The starting design was an antibody Fv directed at the archaeal UPF0248 protein AKJ48_03970, and it had no reliably predicted position on that target. All structures and changes in binding described here were computed from modelled interfaces, not measured.

Target: MGPRDILNKLKWHPDFSLKGAKITIIHRGAPDDKRVIKGEDITEIGSGFMHVGTGLEKVEIPYHRVLKVETPEKVIWERR

Starting design: VH: QITLKESGPTLVKPTQTLTLTCTFSGFSLNFILVFVSWIRQPPGKALEWLASIWPEDKKKYNPSLKSRLTVTKDTSKNQVVLTMTNMDPVDTATYYCAREVVDGADYWGQGTLVTVSS VL: DIQMTQSPSSLSTSVGDRVTITCRASQDIDDFLAWYQQKPGKAPKLLIYDADLLQSGVASRFSGSGSGTDFTFTISSLQPEDVATYFCQQEDGSPYTFGQGTKLEIK

The two are predicted to dock like this:
């Protein structure tokens, strides 16, 4: 199960939510070269990319940049 | 529409300090997924990364130039400022600012040629 | 510093030909590599990021491949408007170094 499948589970599965989720990605130059995205800022879960933000500030992030997905309770996916 | 523009002096004497301003629109440096970089290109030569600044005011500098470079931002004005001390004729180049996202530098200013000579 | 070595330094070929340019990194950079096109007097234009992902609005004849140390940029069928210098850049570690460029011309 890859990042796309986990994100779709958070978005659509009745026992889960994107709200409160944290998605850690590789981001060059950020602290420790990582950035944490809030689940509520994800606006679309596409076939090859997730979309973060809206309008002109919308950014497409490829799934291979995803390192970790967690809910407030636990880590539900992590890249090995 | 995303734009960036470099402004500042085009002629600088050796030993002087260069100050360049990048003014941008169409995005804000408060969004955590974007940052701004300064890159230069001497005439006929390769691009050289100089410095980057992130929304949380994290900064990185090219180690070979670190003692000469300072980058700052003014988020309310949509500006990033590069200062480079002790200019030398070898620093003659076109200086660019660019928006960076996780997918590389997707928007660049037109560049400004800075000539360093007596 | 991570050195990026491009090959060839210049290339002259015909419209419709397949063009291949390579970049070699001095150490493993995973897939953190971008390809840029630069025309004289203009800023670079991002074509490919993460080694093989096409930037939005870029023609499908451009592609990239590779990971680790060896990377390839391809134009499947050269067009007249593709005359430019092409640069790779590694994005794995500071300083974010560029290749020296490949000047592409049409015979």
């Amino acid at each position: 199960m890859g990042p796309r499948d986990i994100l779709n589970k958070l978005k659509w599965h009745p026992d889960f939510s994107l709200k409160g989720a944290k998605i850690t990605i590789i981001h060059r130059g950020a602290p420790d070269d990582k950035r944490v995205i809030k689940g509520e800022d994800i606006t679309e879960i596409g076939s090859g990319f997730m979309h973060v933000g809206t309008g002109l500030e919308k950014v497409e992030i490829p799934y291979h940049r995803v390192l970790k997905v967690e809910t407030p309770e636990k880590v539900i996916w992590e890249r090995r | 529409q995303i734009t960036l523009k470099e402004s500042g002096p085009t002629l600088v004497k050796p030993t002087q300090t260069l100050t360049l301003t990048c003014t941008f629109s169409g995005f804000s440096l408060n969004f955590i997924l974007v940052f701004v970089s300064w890159i230069r290109q001497p005439p006929g030569k390769a691009l050289e990364w100089l410095a980057s600044i992130w929304p949380e005011d994290k900064k990185k500098y090219n180690p070979s130039l670190k003692s000469r470079l300072t980058v700052t931002k003014d988020t309310s004005k949509n500006q990033v400022v590069l200062t480079m001390t002790n200019m030398d004729p070898v620093d003659t180049a076109t200086y660019y600012c660019a928006r960076e996202v996780v997918d590389g530098a997707d928007y660049w200013g037109q560049g400004t040629l800075v000539t360093v000579s007596s | 510093d991570i050195q990026m070595t491009q090959s060839p330094s210049s290339l002259s070929t015909s419209v419709g030909d397949r063009v291949t340019i390579t970049c070699r990194a001095s150490q493993d950079i995973d897939d953190f590599l971008a390809w840029y096109q630069q025309k004289p007097g203009k800023a670079p234009k991002l074509l490919i990021y993460d080694a093989d992902l096409l930037q939005s609005g870029v023609a499908s004849r451009f592609s990239g491949s590779g990971s680790g140390t060896d990377f390839t940029f391809t134009i499947s069928s050269l067009q007249p408007e593709d005359v430019a210098t092409y640069f790779c850049q590694q994005e794995d570690g500071s300083p974010y170094t560029f290749g020296q460029g490949t000047k592409l011309e049409i015979k």

Residues are numbered sequentially along each chain, not by an antibody convention. Each trial was made from the best design so far, called the reference, and compared with it.

## Trial 1: VH 27, VL 31 and 32

Changing VH Phe27 to Tyr, VL Asp31 to Ser and VL Phe32 to Ile left predicted binding essentially unchanged. The substitutions added a hydroxyl to CDR-H1 and removed a charge and a ring from CDR-L1. Neither design could be placed well enough to compare contacts, and the start remained the reference.

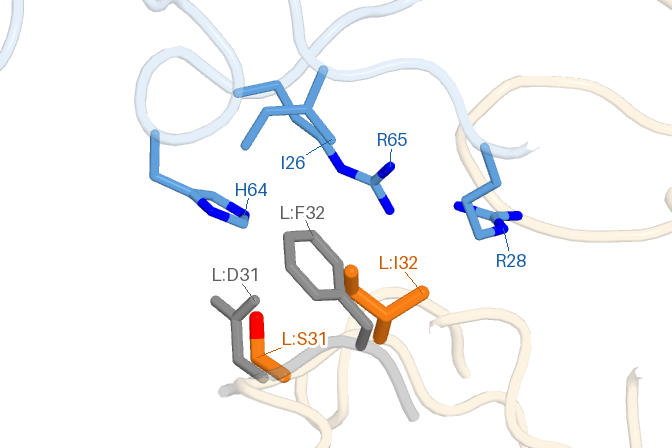
VL Phe32 to Ile and Asp31 to Ser, with old side chains in gray, new ones in orange, and target Ile26, Arg28, His64 and Arg65 in blue. The close-ups each come from a single predicted structure, whose polar contacts are dashed; the text counts only contacts that most of the models share.

## Trial 2: VH 26, 31 and 99

A variant with VH Gly26 to Ala, Phe31 to Tyr and Arg99 to Asn scored below the reference and was dropped. Its placement was also uncertain, so contacts could not explain the decline.

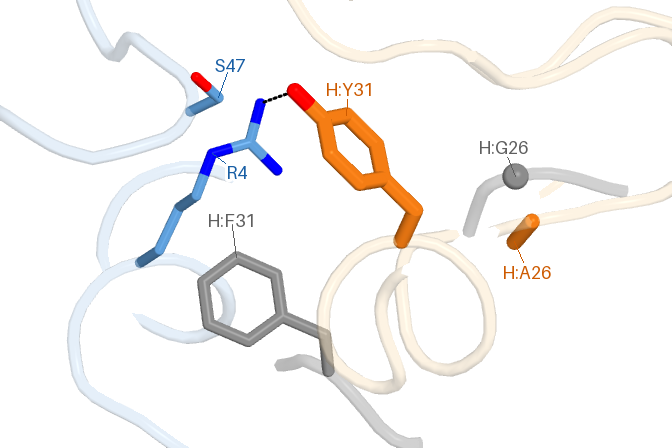
VH Phe31 to Tyr and Gly26 to Ala, with target Arg4 and Ser47 and the old binder overlaid on the new pose.

## Trial 3: VH 54, 101 and 103

With VH Trp54 to Phe, Val101 to Thr and Asp103 to Asn, predicted binding improved. The Fv now took a defined position. In CDR-H2, Phe54 lay against the target loop of Gly29, Ala30 and Pro31. In CDR-H3, Thr101 touched target Val59, and Asn103 hydrogen-bonded to the backbone of target Glu60.

The smaller ring may have fitted the loop better, and a neutral amide may have suited the acidic Glu60 better than a carboxylate did, but no substitution could be credited alone. All three entered the new reference.

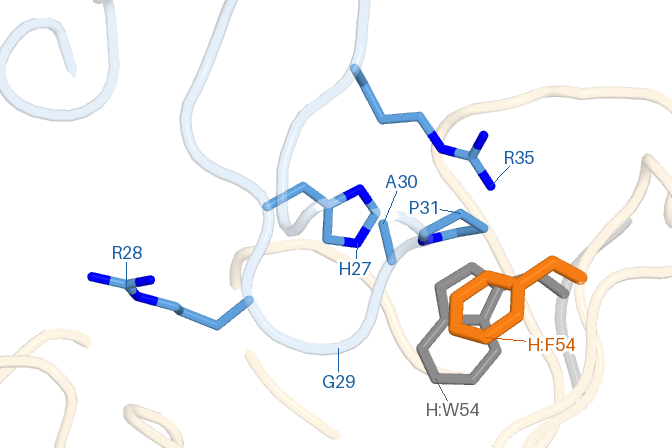
VH Trp54 to Phe, with target His27 through Pro31 and Arg35.

## Trial 4: VH 35 and 58, VL 31

VH Phe35 to Trp, VH Lys58 to Leu and VL Asp31 to Thr together weakened the modelled interaction and were not kept. VH Trp35 still met target His27, VH Leu58 touched target Ala30 as well as Pro31, and VL Thr31 gave up a marginal contact with target His64.

Elsewhere, VH Phe54 lost target Ala30 and Pro31, and VL Asp50 stopped packing against target His64. These indirect losses may have mattered more than the changes at the substituted sites.

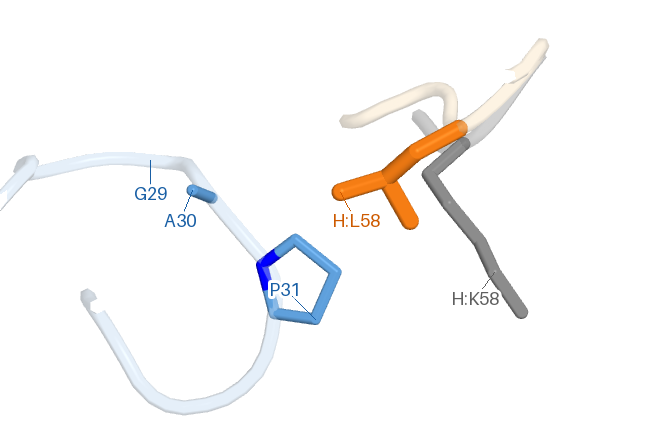
VH Lys58 to Leu, with target Gly29, Ala30 and Pro31.

## Trial 5: VH 35

On its own, VH Phe35 to Ile reduced predicted binding, so Phe was retained. Both side chains contacted target His27, but in the variant VH Phe54 no longer reached target Pro31. A flat ring probably suited the histidine, and supported the neighbouring CDR-H2, better than a branched aliphatic group.

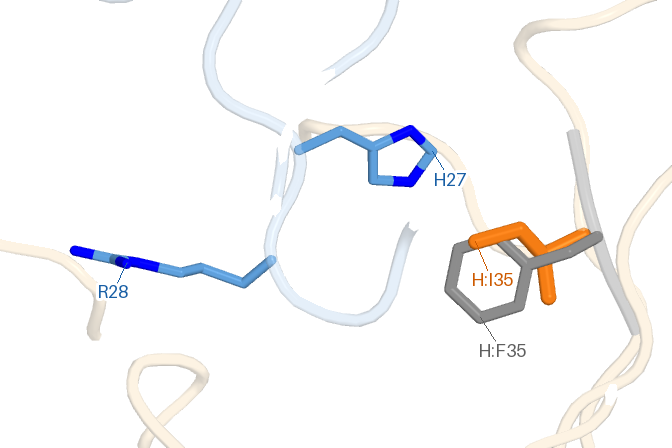
VH Phe35 to Ile, with target His27 and Arg28.

## Trial 6: VH 103

The VH Asn103 to Lys variant was expected to be a weaker binder and was set aside. It exchanged a hydrogen bond to the backbone of target Glu60 for a salt bridge with that residue. A short amide bonded to a strand backbone may have anchored CDR-H3 more precisely than a charge on a long, flexible side chain.

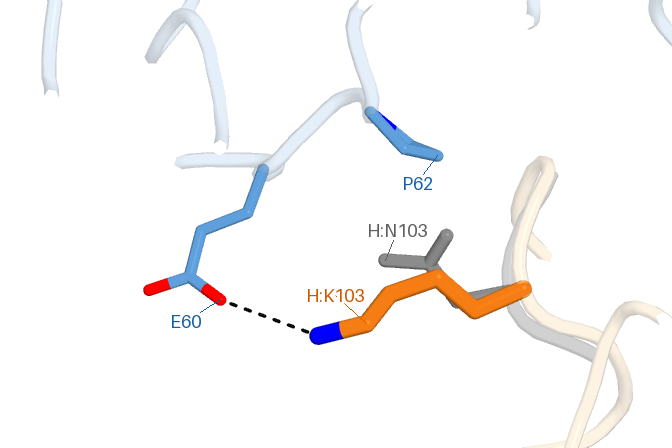
VH Asn103 to Lys, with target Glu60 and Pro62.

## Trial 7: VH 33

VH Leu33 to Asn scored below the reference, which stayed in place. This CDR-H1 leucine had sat among target Arg35, Ile37, Val52, Val59 and Ile61, a largely hydrophobic patch of strand residues. Asn reached only the valines, and VH Lys60 lost its hydrogen bond to target Gly29.

New contacts, including a hydrogen bond from VH Arg99 to the backbone of target Leu56, apparently did not offset placing a polar amide against a nonpolar surface.

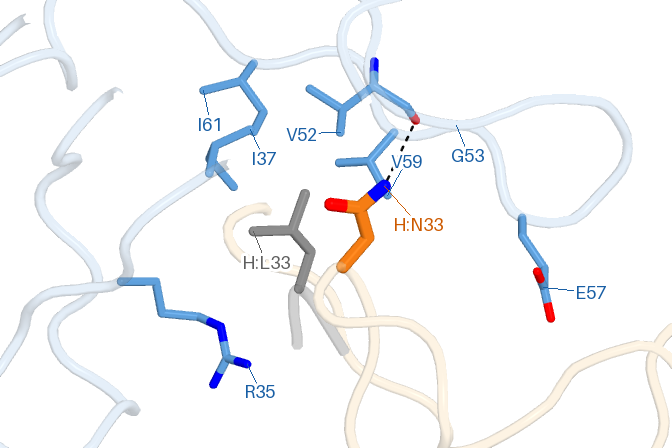
VH Leu33 to Asn, with target residues including Arg35, Ile37, Val52, Val59 and Ile61.

## Trial 8: VH 60

Changing VH Lys60 to Asn made the modelled interaction much stronger, and this variant became the reference. Asn kept the hydrogen bond to the backbone of target Gly29, without the lysine's packing there. Nearby, VH Lys58 gained its own hydrogen bond to that backbone and a contact with target Ala30, although VH Phe54 lost target Pro31.

The shorter, neutral residue may have eased crowding or repulsion between the lysines, letting VH Lys58 settle onto the loop.

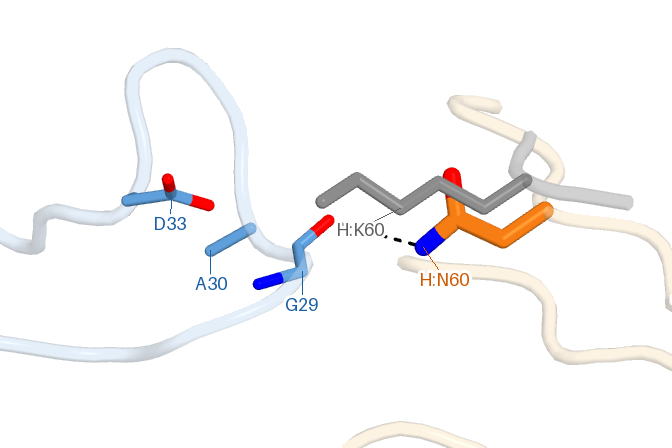
VH Lys60 to Asn, with target Gly29, Ala30 and Asp33.

## Trial 9: VH 31, VL 31 and 92

The combination of VH Phe31 to Asn, VL Asp31 to Asn and VL Asp92 to Tyr scored above the reference and replaced it. In CDR-L3, Tyr92 traded a salt bridge with target Arg28 for packing and a backbone hydrogen bond to the same residue. VH Asn31 gave up target Val52 and Val59 and only grazed Glu57, while VL position 31 stayed at the fringe of target His64. VH Phe54 regained target Pro31, and VH Leu33 lost target Arg35.

Aromatic rings often lie well against arginine, so the tyrosine was a plausible contributor, though this trial did not isolate it.

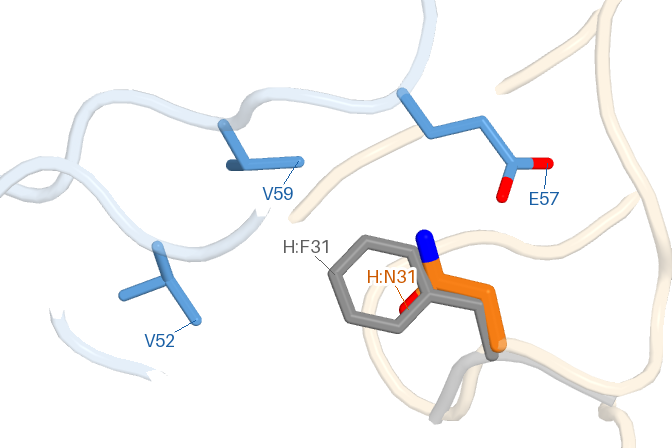
VH Phe31 to Asn, with target Val52, Glu57 and Val59.

## Trial 10: VL 92

When VL Tyr92 was changed to Ala, predicted binding was reduced, and Tyr was kept. Ala made only slight contact with target Arg28, and VH Phe54 again lost target Pro31. The backbone hydrogen bond disappeared along with the ring, suggesting that the tyrosine both covered the arginine and held the main chain in position.

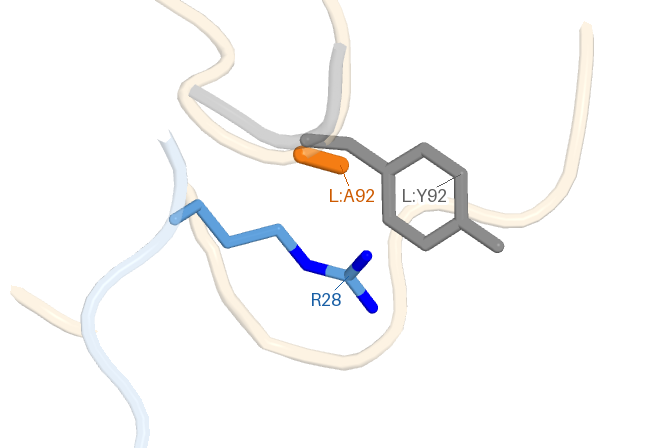
VL Tyr92 to Ala, with target Arg28.

## Trial 11: VH 54 and 56, VL 32

VH Phe54 to Gln, VH Glu56 to Trp and VL Phe32 to Asp gave a variant that scored far below the reference and was discarded. It could no longer be placed reliably on the target.

In the reference, VH Phe54 had covered target Gly29 to Pro31, VH Glu56 had formed a salt bridge with target Arg35, and VL Phe32 had rested against target Ile26, Arg28 and Arg65. Removing these groups probably undermined the hold of both chains, but their separate shares were unknown.

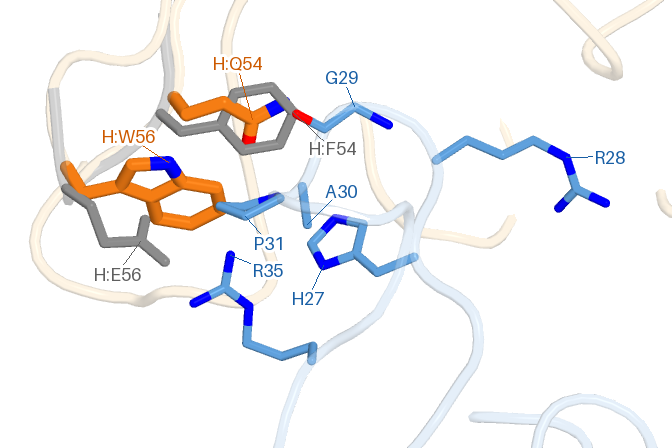
VH Phe54 to Gln and Glu56 to Trp, with target His27 through Pro31 and Arg35.

## Trial 12: VH 56

The single substitution VH Glu56 to His greatly reduced predicted binding and was not adopted. Glu had touched target Pro31 and paired with Arg35, whereas His made no consistent contact. VH Phe54, VH Lys58 and VL Phe32 each lost some packing on the target loop.

A new salt bridge from VH Glu100 to target Arg28, among other gains, did not compensate. The pairing with target Arg35, which a mostly neutral histidine cannot reproduce, therefore appeared to anchor CDR-H2.

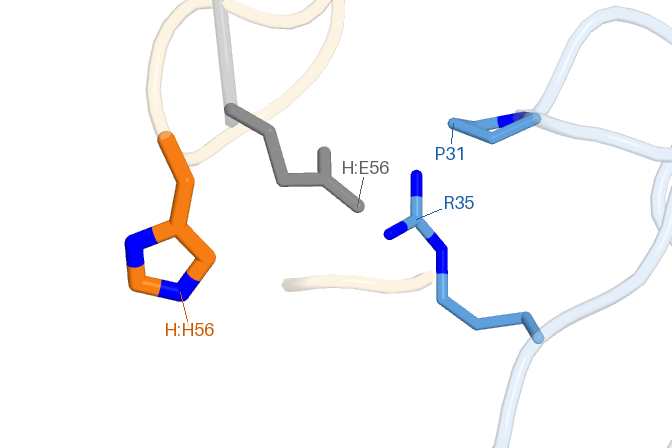
VH Glu56 to His, with target Pro31 and Arg35.

## Trial 13: VH 32, 58 and 101

With VH Ile32 to Trp, Lys58 to Trp and Thr101 to His, the Fv was expected to be a far weaker binder, and the reference stood. VH Trp32 added contact with target Ile37, and VH His101 kept target Val59. VH Trp58 reached target Arg35 but lacked the lysine's hydrogen bond to target Gly29.

VH Phe54 also lost target Ala30 and Pro31, and VH Glu56 lost Pro31. The extra bulk may have pushed CDR-H2 off its close fit to the loop.

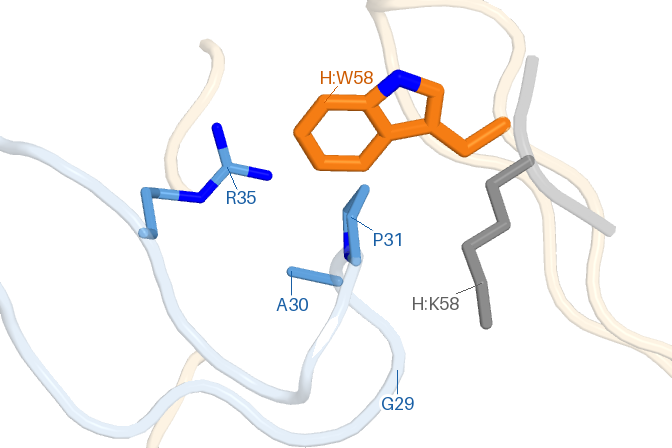
VH Lys58 to Trp, with target Gly29, Ala30, Pro31 and Arg35.

## Trial 14: VH 54, 58 and 103

After VH Phe54 to Leu, Lys58 to Tyr and Asn103 to Asp, the modelled interaction became much weaker, and none was carried forward. On the target loop, VH Leu54 retained only Ala30 and VH Tyr58 only Pro31. VH Asp103 lost the hydrogen bond to the backbone of target Glu60, consistent with a carboxylate's inability to donate one. VL Tyr92 also lost its bond to target Arg28.

New hydrogen bonds from VH Asn31 and VL Tyr96 seemingly could not make up for losses spread across the interface.

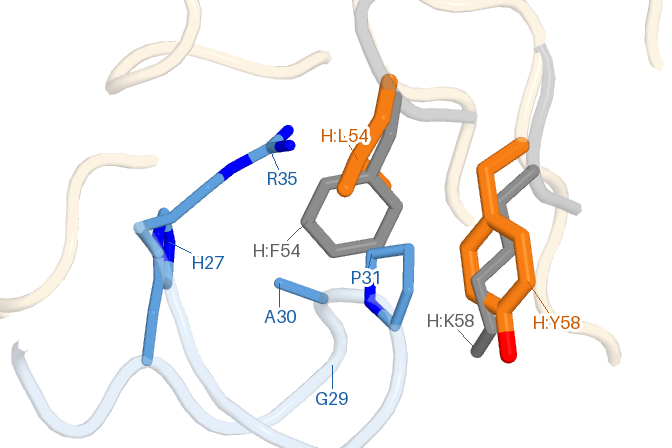
VH Phe54 to Leu and Lys58 to Tyr, with target His27, Gly29, Ala30, Pro31 and Arg35.

## Trial 15: VH 54, VL 53 and 92

A variant carrying VH Phe54 to Val, VL Leu53 to Trp and VL Tyr92 to Met scored below the reference and was not retained. VH Val54 only brushed target Gly29 and Arg35. VL Met92 scarcely reached target Arg28, which also lost contact with VL Phe32.

VL Trp53 kept target Phe49 and Pro62 and added Gly48, while VH Phe35 and Asn60 gained packing on the target loop. The loss of the rings at VH 54 and VL 92 probably outweighed these gains.

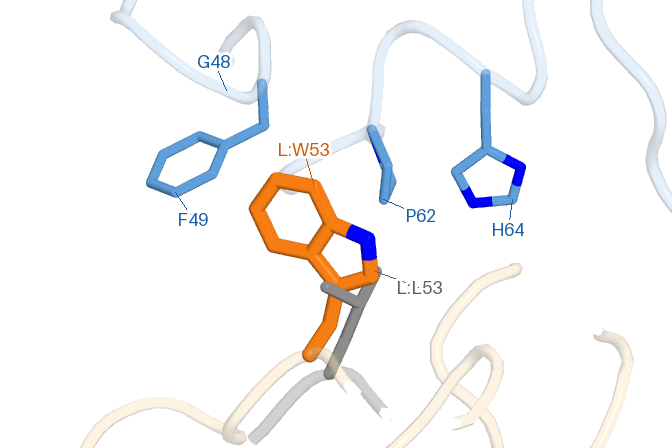
VL Leu53 to Trp, with target Gly48, Phe49, Pro62 and His64.

## The best design and what the target favored

The design from trial 9 was the best of the series and scored far above the start. It carried VH Asn31, Phe54, Asn60, Thr101 and Asn103 with VL Asn31 and Tyr92, and its interface was predicted with confidence.

Final design: VH: QITLKESGPTLVKPTQTLTLTCTFSGFSLNNILVFVSWIRQPPGKALEWLASIFPEDKKNYNPSLKSRLTVTKDTSKNQVVLTMTNMDPVDTATYYCARETVNGADYWGQGTLVTVSS VL: DIQMTQSPSSLSTSVGDRVTITCRASQDIDNFLAWYQQKPGKAPKLLIYDADLLQSGVASRFSGSGSGTDFTFTISSLQPEDVATYFCQQEYGSPYTFGQGTKLEIK

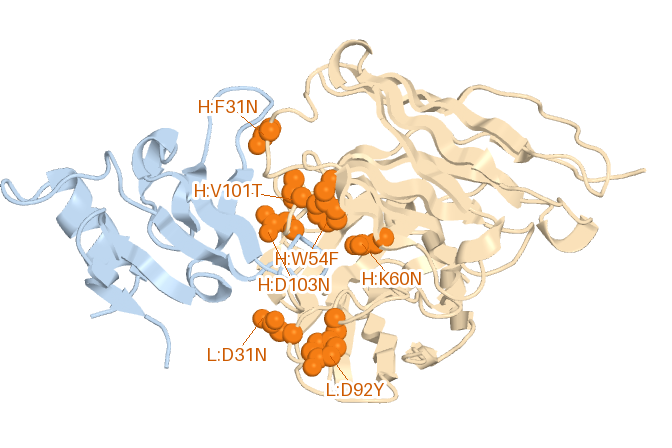
The final complex, with the target in pale blue, the binder in pale orange and side chains that differ from the start as orange spheres.

The predictions favored, above all, a close fit of CDR-H2 to target Gly29 through Pro31 and Arg35. The largest single-substitution effects supported an acidic Glu at VH 56 and a short, neutral Asn at VH 60. Phe at VH 54 and Lys at VH 58 also appeared to suit this loop, although they were varied only in combinations.

Elsewhere, single substitutions supported a hydrophobic Leu at VH 33 for the patch around target Val52 and Val59, Phe at VH 35 against target His27, an amide at VH 103 for the backbone of target Glu60, and an aromatic Tyr at VL 92 against target Arg28. VH Val102 and VL Phe32, Asp50 and Leu53 extended the interface over target Phe49, Pro62, His64 and Arg65, but were not tested individually.

The predictions argued against putting a polar residue on the hydrophobic patch, a charge at VH 103 or smaller groups in place of the rings at VH 35, VH 54 and VL 92. They also disfavored removing the salt bridge to target Arg35 and, less certainly, adding bulk that disturbed the fit of CDR-H2.